Side-chain choices in a minibinder for dynein regulation protein LC7

The starting design is a 73-residue minibinder that lays a helix, a loop and the face of a sheet against a mostly helical surface of its target, dynein regulation protein LC7 from Nitrososphaerota. The structures and binding effects described here, however plausible, are computed predictions and not measurements.

Target sequence: MSEARNYQSICDQIHKLDPKIRFAGIINERGRLIEGGMKSGLTTFSSAKDDEMLFMELVLRVKMRQDFDTQLGKVKFAMALRDKVLEMSFPIDKHVLFVVSESDVDFGVIPKKIIQIIS

Starting design: MTVERRVTFDEALEIGLELLDEARRIAAERGVLPPLRYEFYWDDERNAFIFKLNGVEYEFYLDDDELYVRITR

Here is the predicted structure of the unmutated complex.
């Protein structure tokens, strides 16, 4: 039996990957942040209620993608490149690791490094 | 017919998850993939998430920092 994952350590490592990473947190199946979050010293870009809407969409989108698992295999990660931010989501156990960075991070590199951290 | 009520985050998410389960059930009955049975998107004009399933529209929106669902049949 392997030891349980250390989500705090994972979120801490992700924040150290690049100074443009603003948020790294673990979201459970009920849309609740259970570990990690905003980079120390930063404020959220949205209100608490806007974050709830964002997390609702996140959980639903993760579930919707699973409908193709038999045909395409399991999702390794998904991302949305926005004008101001890059949003990234990574399945981890029964949760989702949600990572947000400034939009000009190297999106060809950062997701692969995150996959290595959570592997 | 249109019904509107205030909901908590947990209630809104549960409604969304139940709609997805229903879409999956209908899709299985008809031998198609679930995404063919529903729409889920952000509507810029309404500032709302829209979930459409089986002729029914569910609109999730914030008004004065309260979360609402509006259901149109």
């Amino acid at each position: 039996m392997s030891e349980a994952r250390n989500y705090q350590s994972i979120c801490d490592q992700i924040h150290k990957l690049d100074p443009k990473i603003r948020f790294a947190g673990i979201i459970n199946e009920r849309g609740r942040l259970i570990e990690g979050g905003m980079k120390s010293g930063l404020t959220t870009f949205s209100s608490a209620k806007d974050d709830e809407m964002l997390f609702m969409e996140l959980v639903l989108r993760v579930k919707m993608r699973q409908d193709f698992d038999t045909q395409l295999g399991k999702v390794k990660f998904a991302m949305a490149l926005r004008d101001k931010v890059l949003e990234m989501s990574f399945p981890i156990d029964k949760h989702v690791l949600f990572v947000v960075s400034e939009s000009d991070v190297d999106f060809g590199v950062i997701p692969k490094k995150i996959i290595q951290i959570i592997s | 017919m249109t019904v509107e009520r205030r909901v908590t985050f947990d209630e809104a998410l549960e409604i969304g998850l139940e709609l997805l389960d229903e879409a999956r059930r209908i899709a299985a009955e008809r031998g198609v993939l679930p995404p063919l049975r529903y729409e889920f998107y952000w509507d810029d004009e309404r500032n709302a998430f829209i979930f459409k399933l089986n002729g029914v529209e569910y609109e999730f929106y914030l008004d004065d920092d309260e979360l609402y669902v509006r259901i149109t049949r």

The binder's helix runs from Phe9, beside target Glu52 and Met56, to Arg24, which forms a salt bridge with target Asp67. The following loop meets target Asp67 and Phe68, while the sheet covers target Met53, Met56, Leu60 and Met64. Each candidate is made from, and compared with, the current lead, initially this design.

Could E4V, L33P and P35S together weaken the interaction with the target?

Prediction: Unlikely; it should stay similar. Binder position 4, in the first strand, makes no lasting target contact as glutamate or valine. In the loop, Leu33 and Pro35 rest against target Phe68, which their replacements only graze. Those contacts appear dispensable in this combination, and the current lead is unchanged.

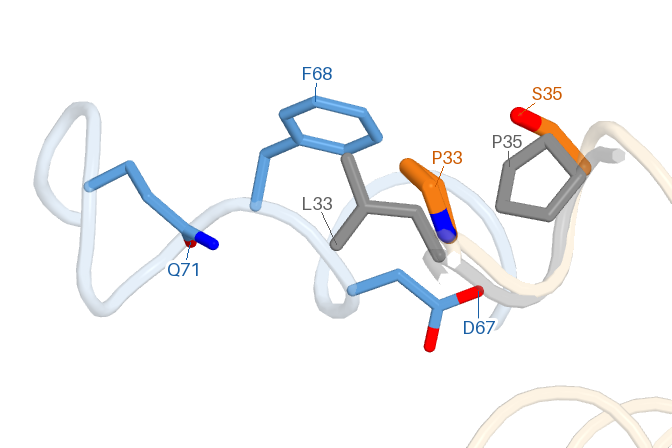
L33P and P35S near target Asp67, Phe68 and Gln71, with old side chains gray, new ones orange and target residues blue. Dashes in these pictures mark polar contacts in a single prediction; some don't hold up in repeat predictions, and the text doesn't count them.

Is binding to the target preserved in the F60H variant?

Prediction: No, it is expected to fall sharply. Binder Phe60, in the fourth strand, lies against target Met56; with histidine, the binder cannot be placed reliably. A smaller, more polar ring plausibly suits methionine less well, though there are no dependable new contacts to confirm this. Phe60 stays.

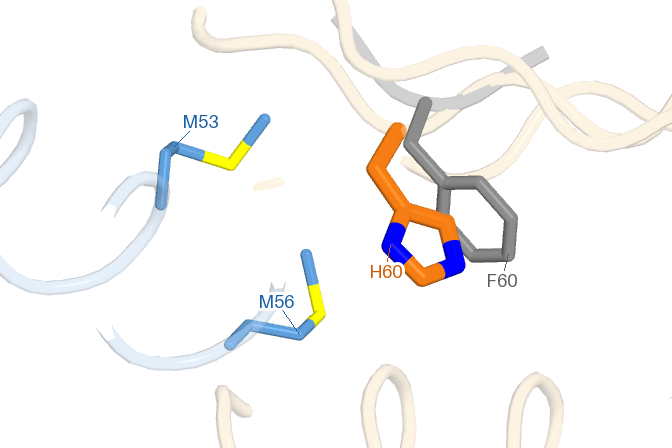
F60H beside target Met53 and Met56.

Might the F9D variant be expected to bind the target more poorly?

Prediction: Yes, poorer binding is expected. Binder Phe9 touches target Gly31, Glu52 and Met56. Aspartate keeps only Glu52, bringing negative charges close together. Repulsion and lost nonpolar contact probably both contribute, and the candidate is dropped.

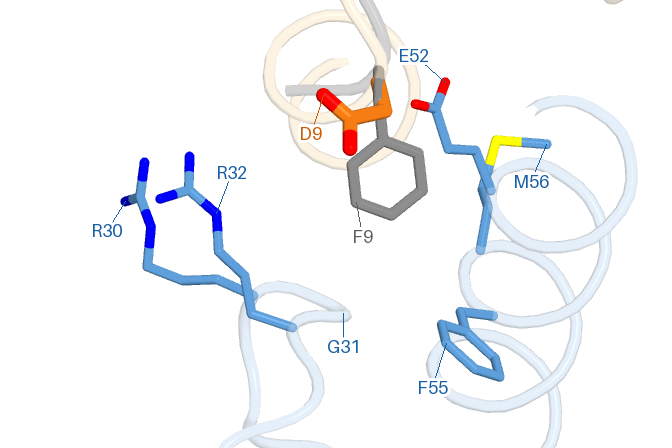
F9D among target Gly31, Glu52 and Met56.

Briefly, what does F9I do to binding?

Prediction: Little effect is expected. Isoleucine gives up the ring's contact with target Gly31 but still reaches Glu52 and Met56, suggesting that a nonpolar side chain here need not be aromatic. The current lead keeps Phe9.

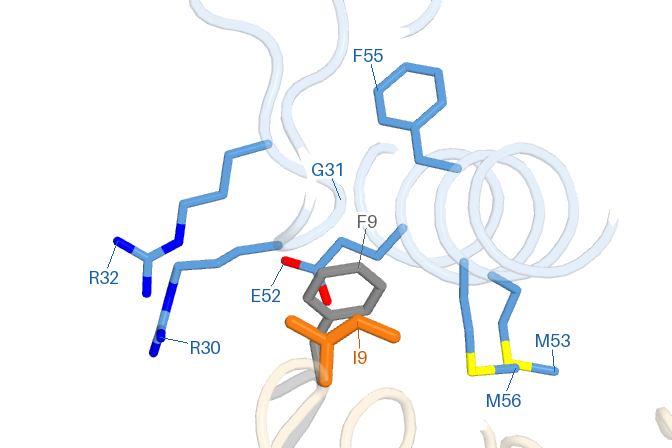
F9I with target Gly31, Glu52, Phe55 and Met56.

Could P34H weaken the interaction with the target?

Prediction: Yes, it likely weakens it. Binder Pro34 sits against target Asp67, whereas histidine meets Phe68. Binder Leu33 loses target Phe68, and binder Leu17 and Leu20 lose target Lys63. Proline's rigidity may help position both the loop and the adjoining helix. It is retained.

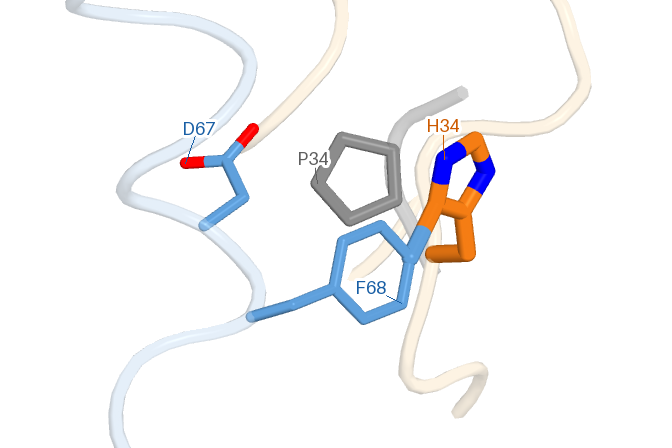
P34H beside target Asp67 and Phe68.

Is binding preserved when F9Y, G16F and Y61L are combined?

Prediction: No, it should be reduced. Binder Tyr9 keeps target Glu52 and Met56, adds Arg32, and hydrogen-bonds to the backbone of Arg30 and Gly31. In the binder's helix, Phe16 reaches target Met56 and Leu60, where glycine only skimmed Leu60. In the fourth strand, Leu61 loses tyrosine's faint contact with target Met53. Meanwhile binder Leu13 loses target Val59 and Leu60, and binder Leu17 also loses Leu60. The ring at 16 may crowd its neighbours, but no substitution can be blamed alone, and none is kept.

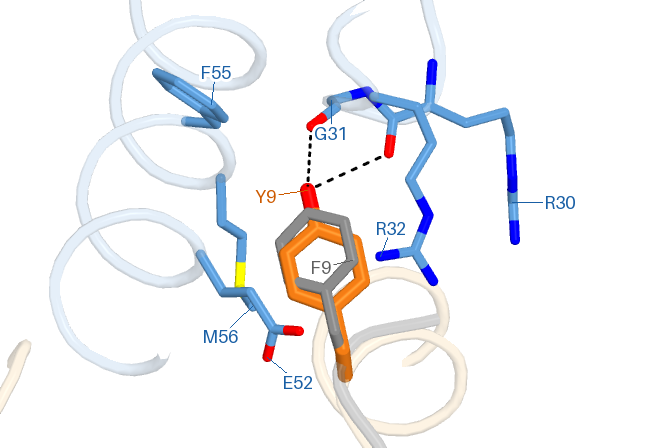
F9Y near target Arg30, Gly31, Arg32, Glu52 and Met56.

Might the L17W variant bind the target more poorly?

Prediction: Yes, much poorer binding is expected. Binder Leu17, midway along the helix, contacts target Leu60 and Lys63. Tryptophan meets target Glu29 and Val59 instead, and the backbone hydrogen bond from binder Phe40 to target Arg61 disappears. Its bulk may shift how the binder sits, and it is rejected.

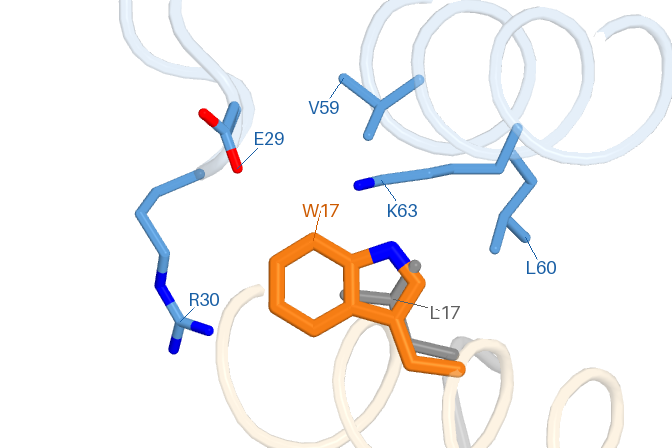
L17W among target Glu29, Val59, Leu60 and Lys63.

In short, how does F40Q affect binding?

Prediction: It should impair it severely. From the second strand, binder Phe40 spans target Glu57, Leu60, Arg61 and Met64. Glutamine retains only Met64 and loses the backbone hydrogen bond. Binder Trp42 gains target Met53, but binder Phe49 loses it, and binder Leu20 loses target Lys63. A flexible polar chain seems a poor replacement for this broad ring, so Phe40 remains.

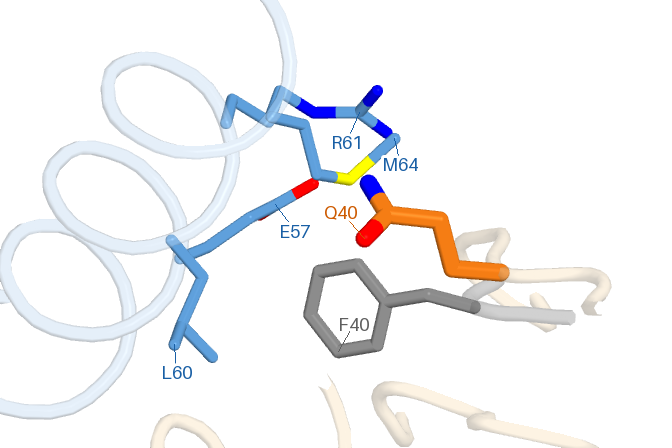
F40Q with target Glu57, Leu60, Arg61 and Met64.

Could L17F weaken the interaction with the target?

Prediction: Unlikely; it should stay similar. Phenylalanine keeps leucine's contacts with target Leu60 and Lys63 and adds Val59. Unlike tryptophan, this ring apparently fits, but the extra contact brings no clear benefit. The current lead stands.

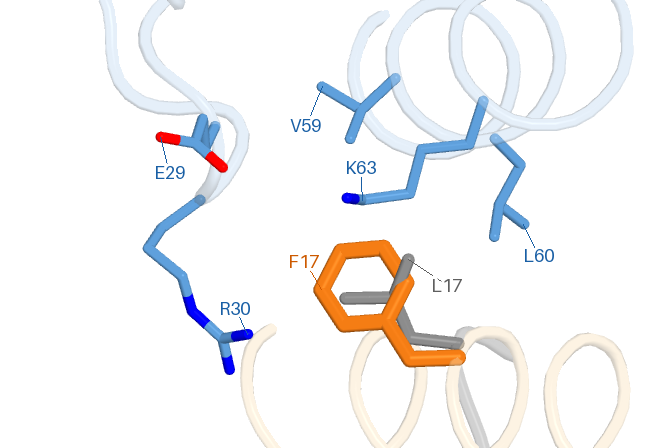
L17F beside target Val59, Leu60 and Lys63.

Is binding to the target preserved in the L13M variant?

Prediction: Yes, it should be essentially preserved. In the binder's helix, Leu13 touches target Arg30, Val59 and Leu60, and methionine trades Leu60 for Met56. A flexible nonpolar chain of similar size seems an even exchange, and Leu13 stays.

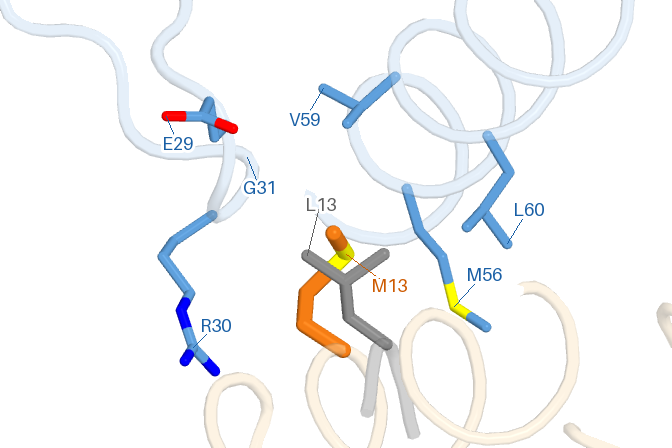
L13M among target Arg30, Met56, Val59 and Leu60.

Might the F49L variant be expected to bind more poorly?

Prediction: No; it should bind better. Binder Phe49, in the third strand, contacts target Met53 and Glu57. Leucine keeps only Glu57, but binder Trp42 now reaches target Met53 and binder Ala12 reaches target Met56. The smaller side chain may let surrounding residues settle closer. This candidate becomes the current lead.

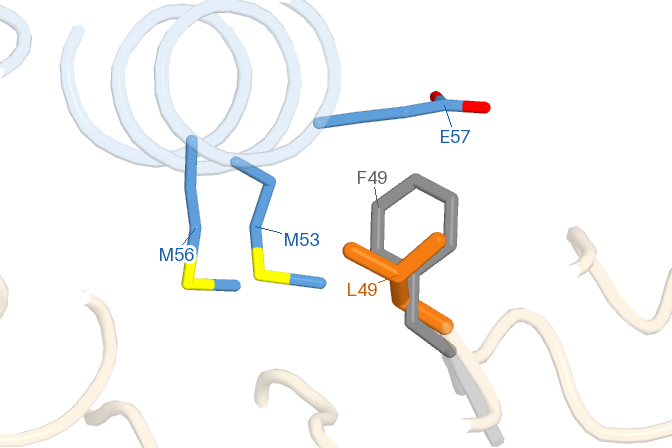
F49L near target Met53, Met56 and Glu57.

Briefly, what does F51I do to binding?

Prediction: It likely impairs it. Binder Phe51, also in the third strand, leans on target Met64, while isoleucine merely brushes Leu60. Binder Leu20 moves from target Lys63 to Leu60, binder Pro35 gains target Asp67, and binder Phe40 loses its backbone hydrogen bond. The shorter, branched chain probably lacks the necessary reach, and Phe51 is kept.

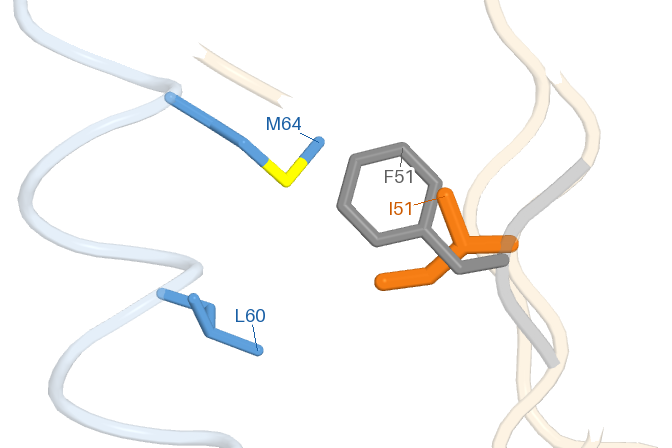
F51I beside target Leu60 and Met64.

Could A12G weaken the interaction with the target?

Prediction: Unlikely; similar binding is expected. Removing the methyl group of binder Ala12 leaves this helix position scarcely in contact with target Met56. That small contact seems to matter little, and the current lead is unchanged.

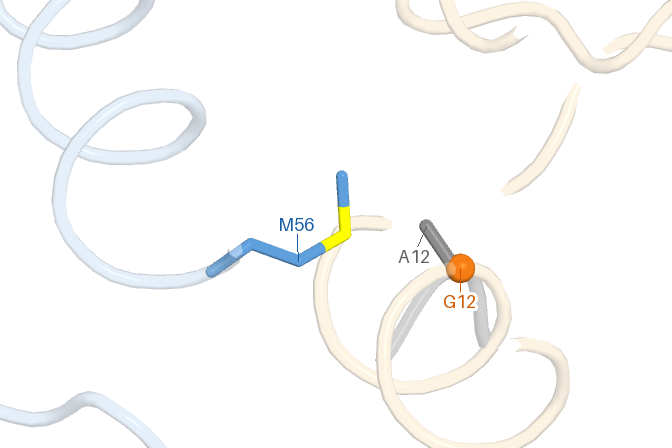
A12G next to target Met56.

Is binding preserved when A12G, L17E and L33F are combined?

Prediction: It should be preserved and improved. Binder Gly12 again only grazes target Met56. Binder Glu17 gives up leucine's contact with target Leu60 but still lies along Lys63, now forming a salt bridge with it. Binder Phe33 meets target Asp67, where leucine met Phe68. The loop's other contacts shift too: binder Pro34 and Leu36 gain target Phe68, while binder Pro35 leaves it for Asp67. Since A12G alone is neutral, the charge pair or the loop is the likelier cause, though neither is isolated. All three substitutions join F49L in the current lead.

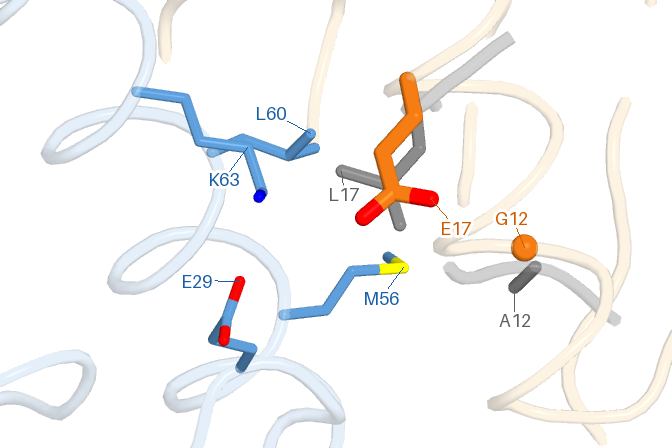
L17E and A12G with target Glu29, Met56, Leu60 and Lys63.

Might F60H, made in this lead, give poorer binding?

Prediction: Yes, poorer binding is expected. Binder Phe60 now touches target Met53 as well as Met56. Histidine keeps only Met56, and binder Leu62 loses target Asp50. The methionines again seem to prefer a nonpolar ring, and the substitution is discarded.

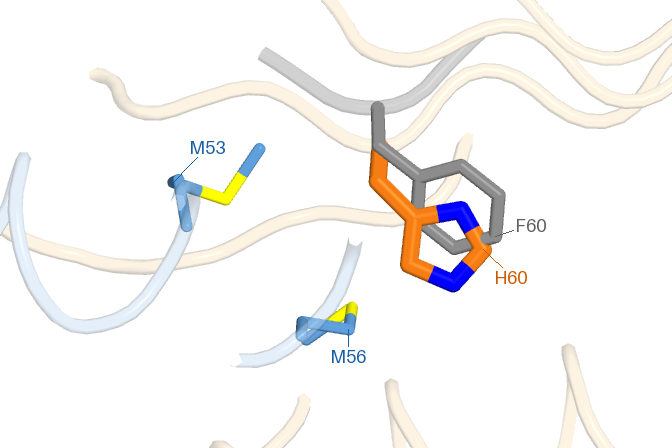
F60H near target Met53 and Met56.

In short, how does L49F affect binding?

Prediction: It should impair it greatly. Restoring phenylalanine adds target Met53 to leucine's contact with Glu57, but binder Trp42 loses Met53 and binder Asp10 loses a salt bridge to target Arg30. The reversal supports the idea that a ring here obstructs a better arrangement of its neighbours. Leu49 stays.

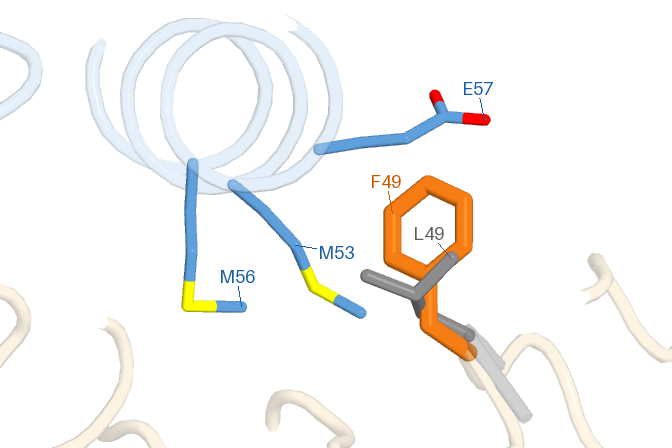
L49F with target Met53, Met56 and Glu57.

Could L13F, F51M and F60W together weaken the interaction?

Prediction: Yes, they likely weaken it greatly. Binder Phe13 keeps leucine's contacts with target Arg30, Met56, Val59 and Leu60 and adds Lys63. Binder Met51 hardly reaches target Met64, which phenylalanine covered, while binder Trp60 retains target Met53 and Met56. Contacts appear at the edges, including target Arg32 and Gln71, but binder Arg24 loses its hydrogen bond to the backbone of target Lys63, and binder Pro34 loses target Asp67. Crowding by larger rings or poorer coverage of Met64 could be responsible; the effects cannot be separated. The candidate is dropped.

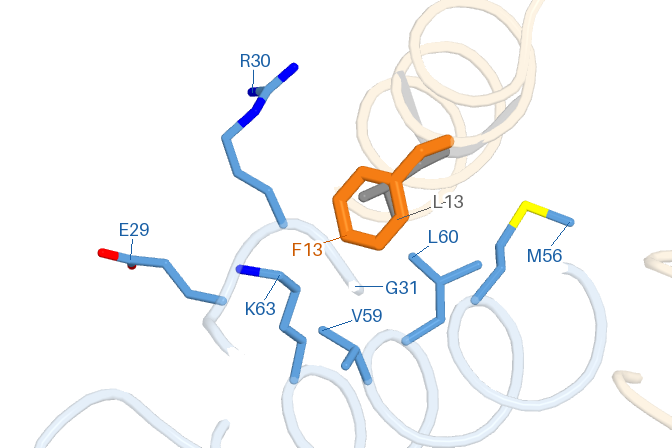
L13F among target Arg30, Met56, Val59, Leu60 and Lys63.

Is binding to the target preserved in the L13I variant?

Prediction: No, it should be reduced. Isoleucine keeps target Arg30 and Met56 but misses Val59 and Leu60. Binder Phe33 gains target Gln71, while binder Pro34 and Leu36 lose target Asp67 and Phe68, respectively. Given the earlier tolerance of methionine, branching next to the backbone may be what limits isoleucine's fit. Leu13 is retained.

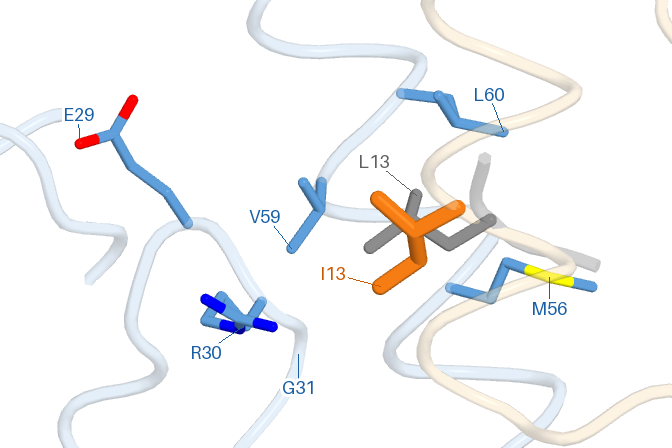
L13I near target Arg30, Met56, Val59 and Leu60.

The best design overall carries A12G, L17E, L33F and F49L. It is predicted to bind far better than the starting design, and its interface is modelled with confidence.

Final design: MTVERRVTFDEGLEIGEELLDEARRIAAERGVFPPLRYEFYWDDERNALIFKLNGVEYEFYLDDDELYVRITR

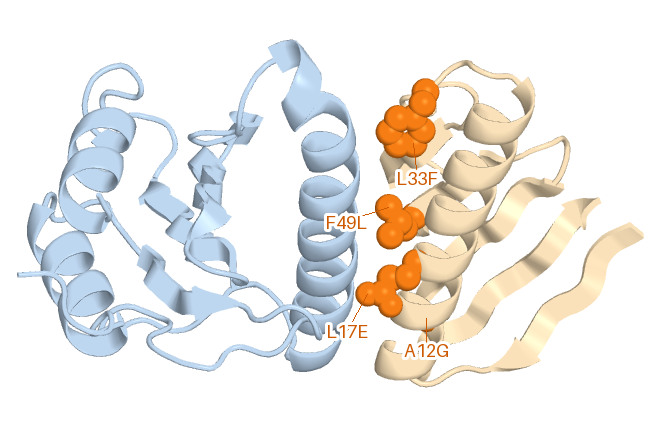
The whole final complex, with the target pale blue, the binder pale orange and side chains that differ from the start as orange spheres.

For this target, the predictions favor a closely fitted nonpolar core: binder Phe40 across target Glu57, Leu60, Arg61 and Met64, binder Phe51 on target Met64, and binder Phe60 on target Met53 and Met56. Leucine is preferred to phenylalanine at binder position 49, apparently letting Trp42 reach the target. Binder position 13 suits leucine or methionine, and position 9 phenylalanine or isoleucine.

Around that core, they favor proline at binder position 34 and a design with complementary charges: binder Asp10 with target Arg30 and Arg32, binder Glu17 with target Lys63, and binder Arg24 with target Asp67. Glu17 and Phe33 are supported only as part of a combination. In the binder, the predictions argue against negative charge at 9, glutamine at 40, histidine at 34 or 60, isoleucine at 13 or 51, and the bulk of tryptophan at 17.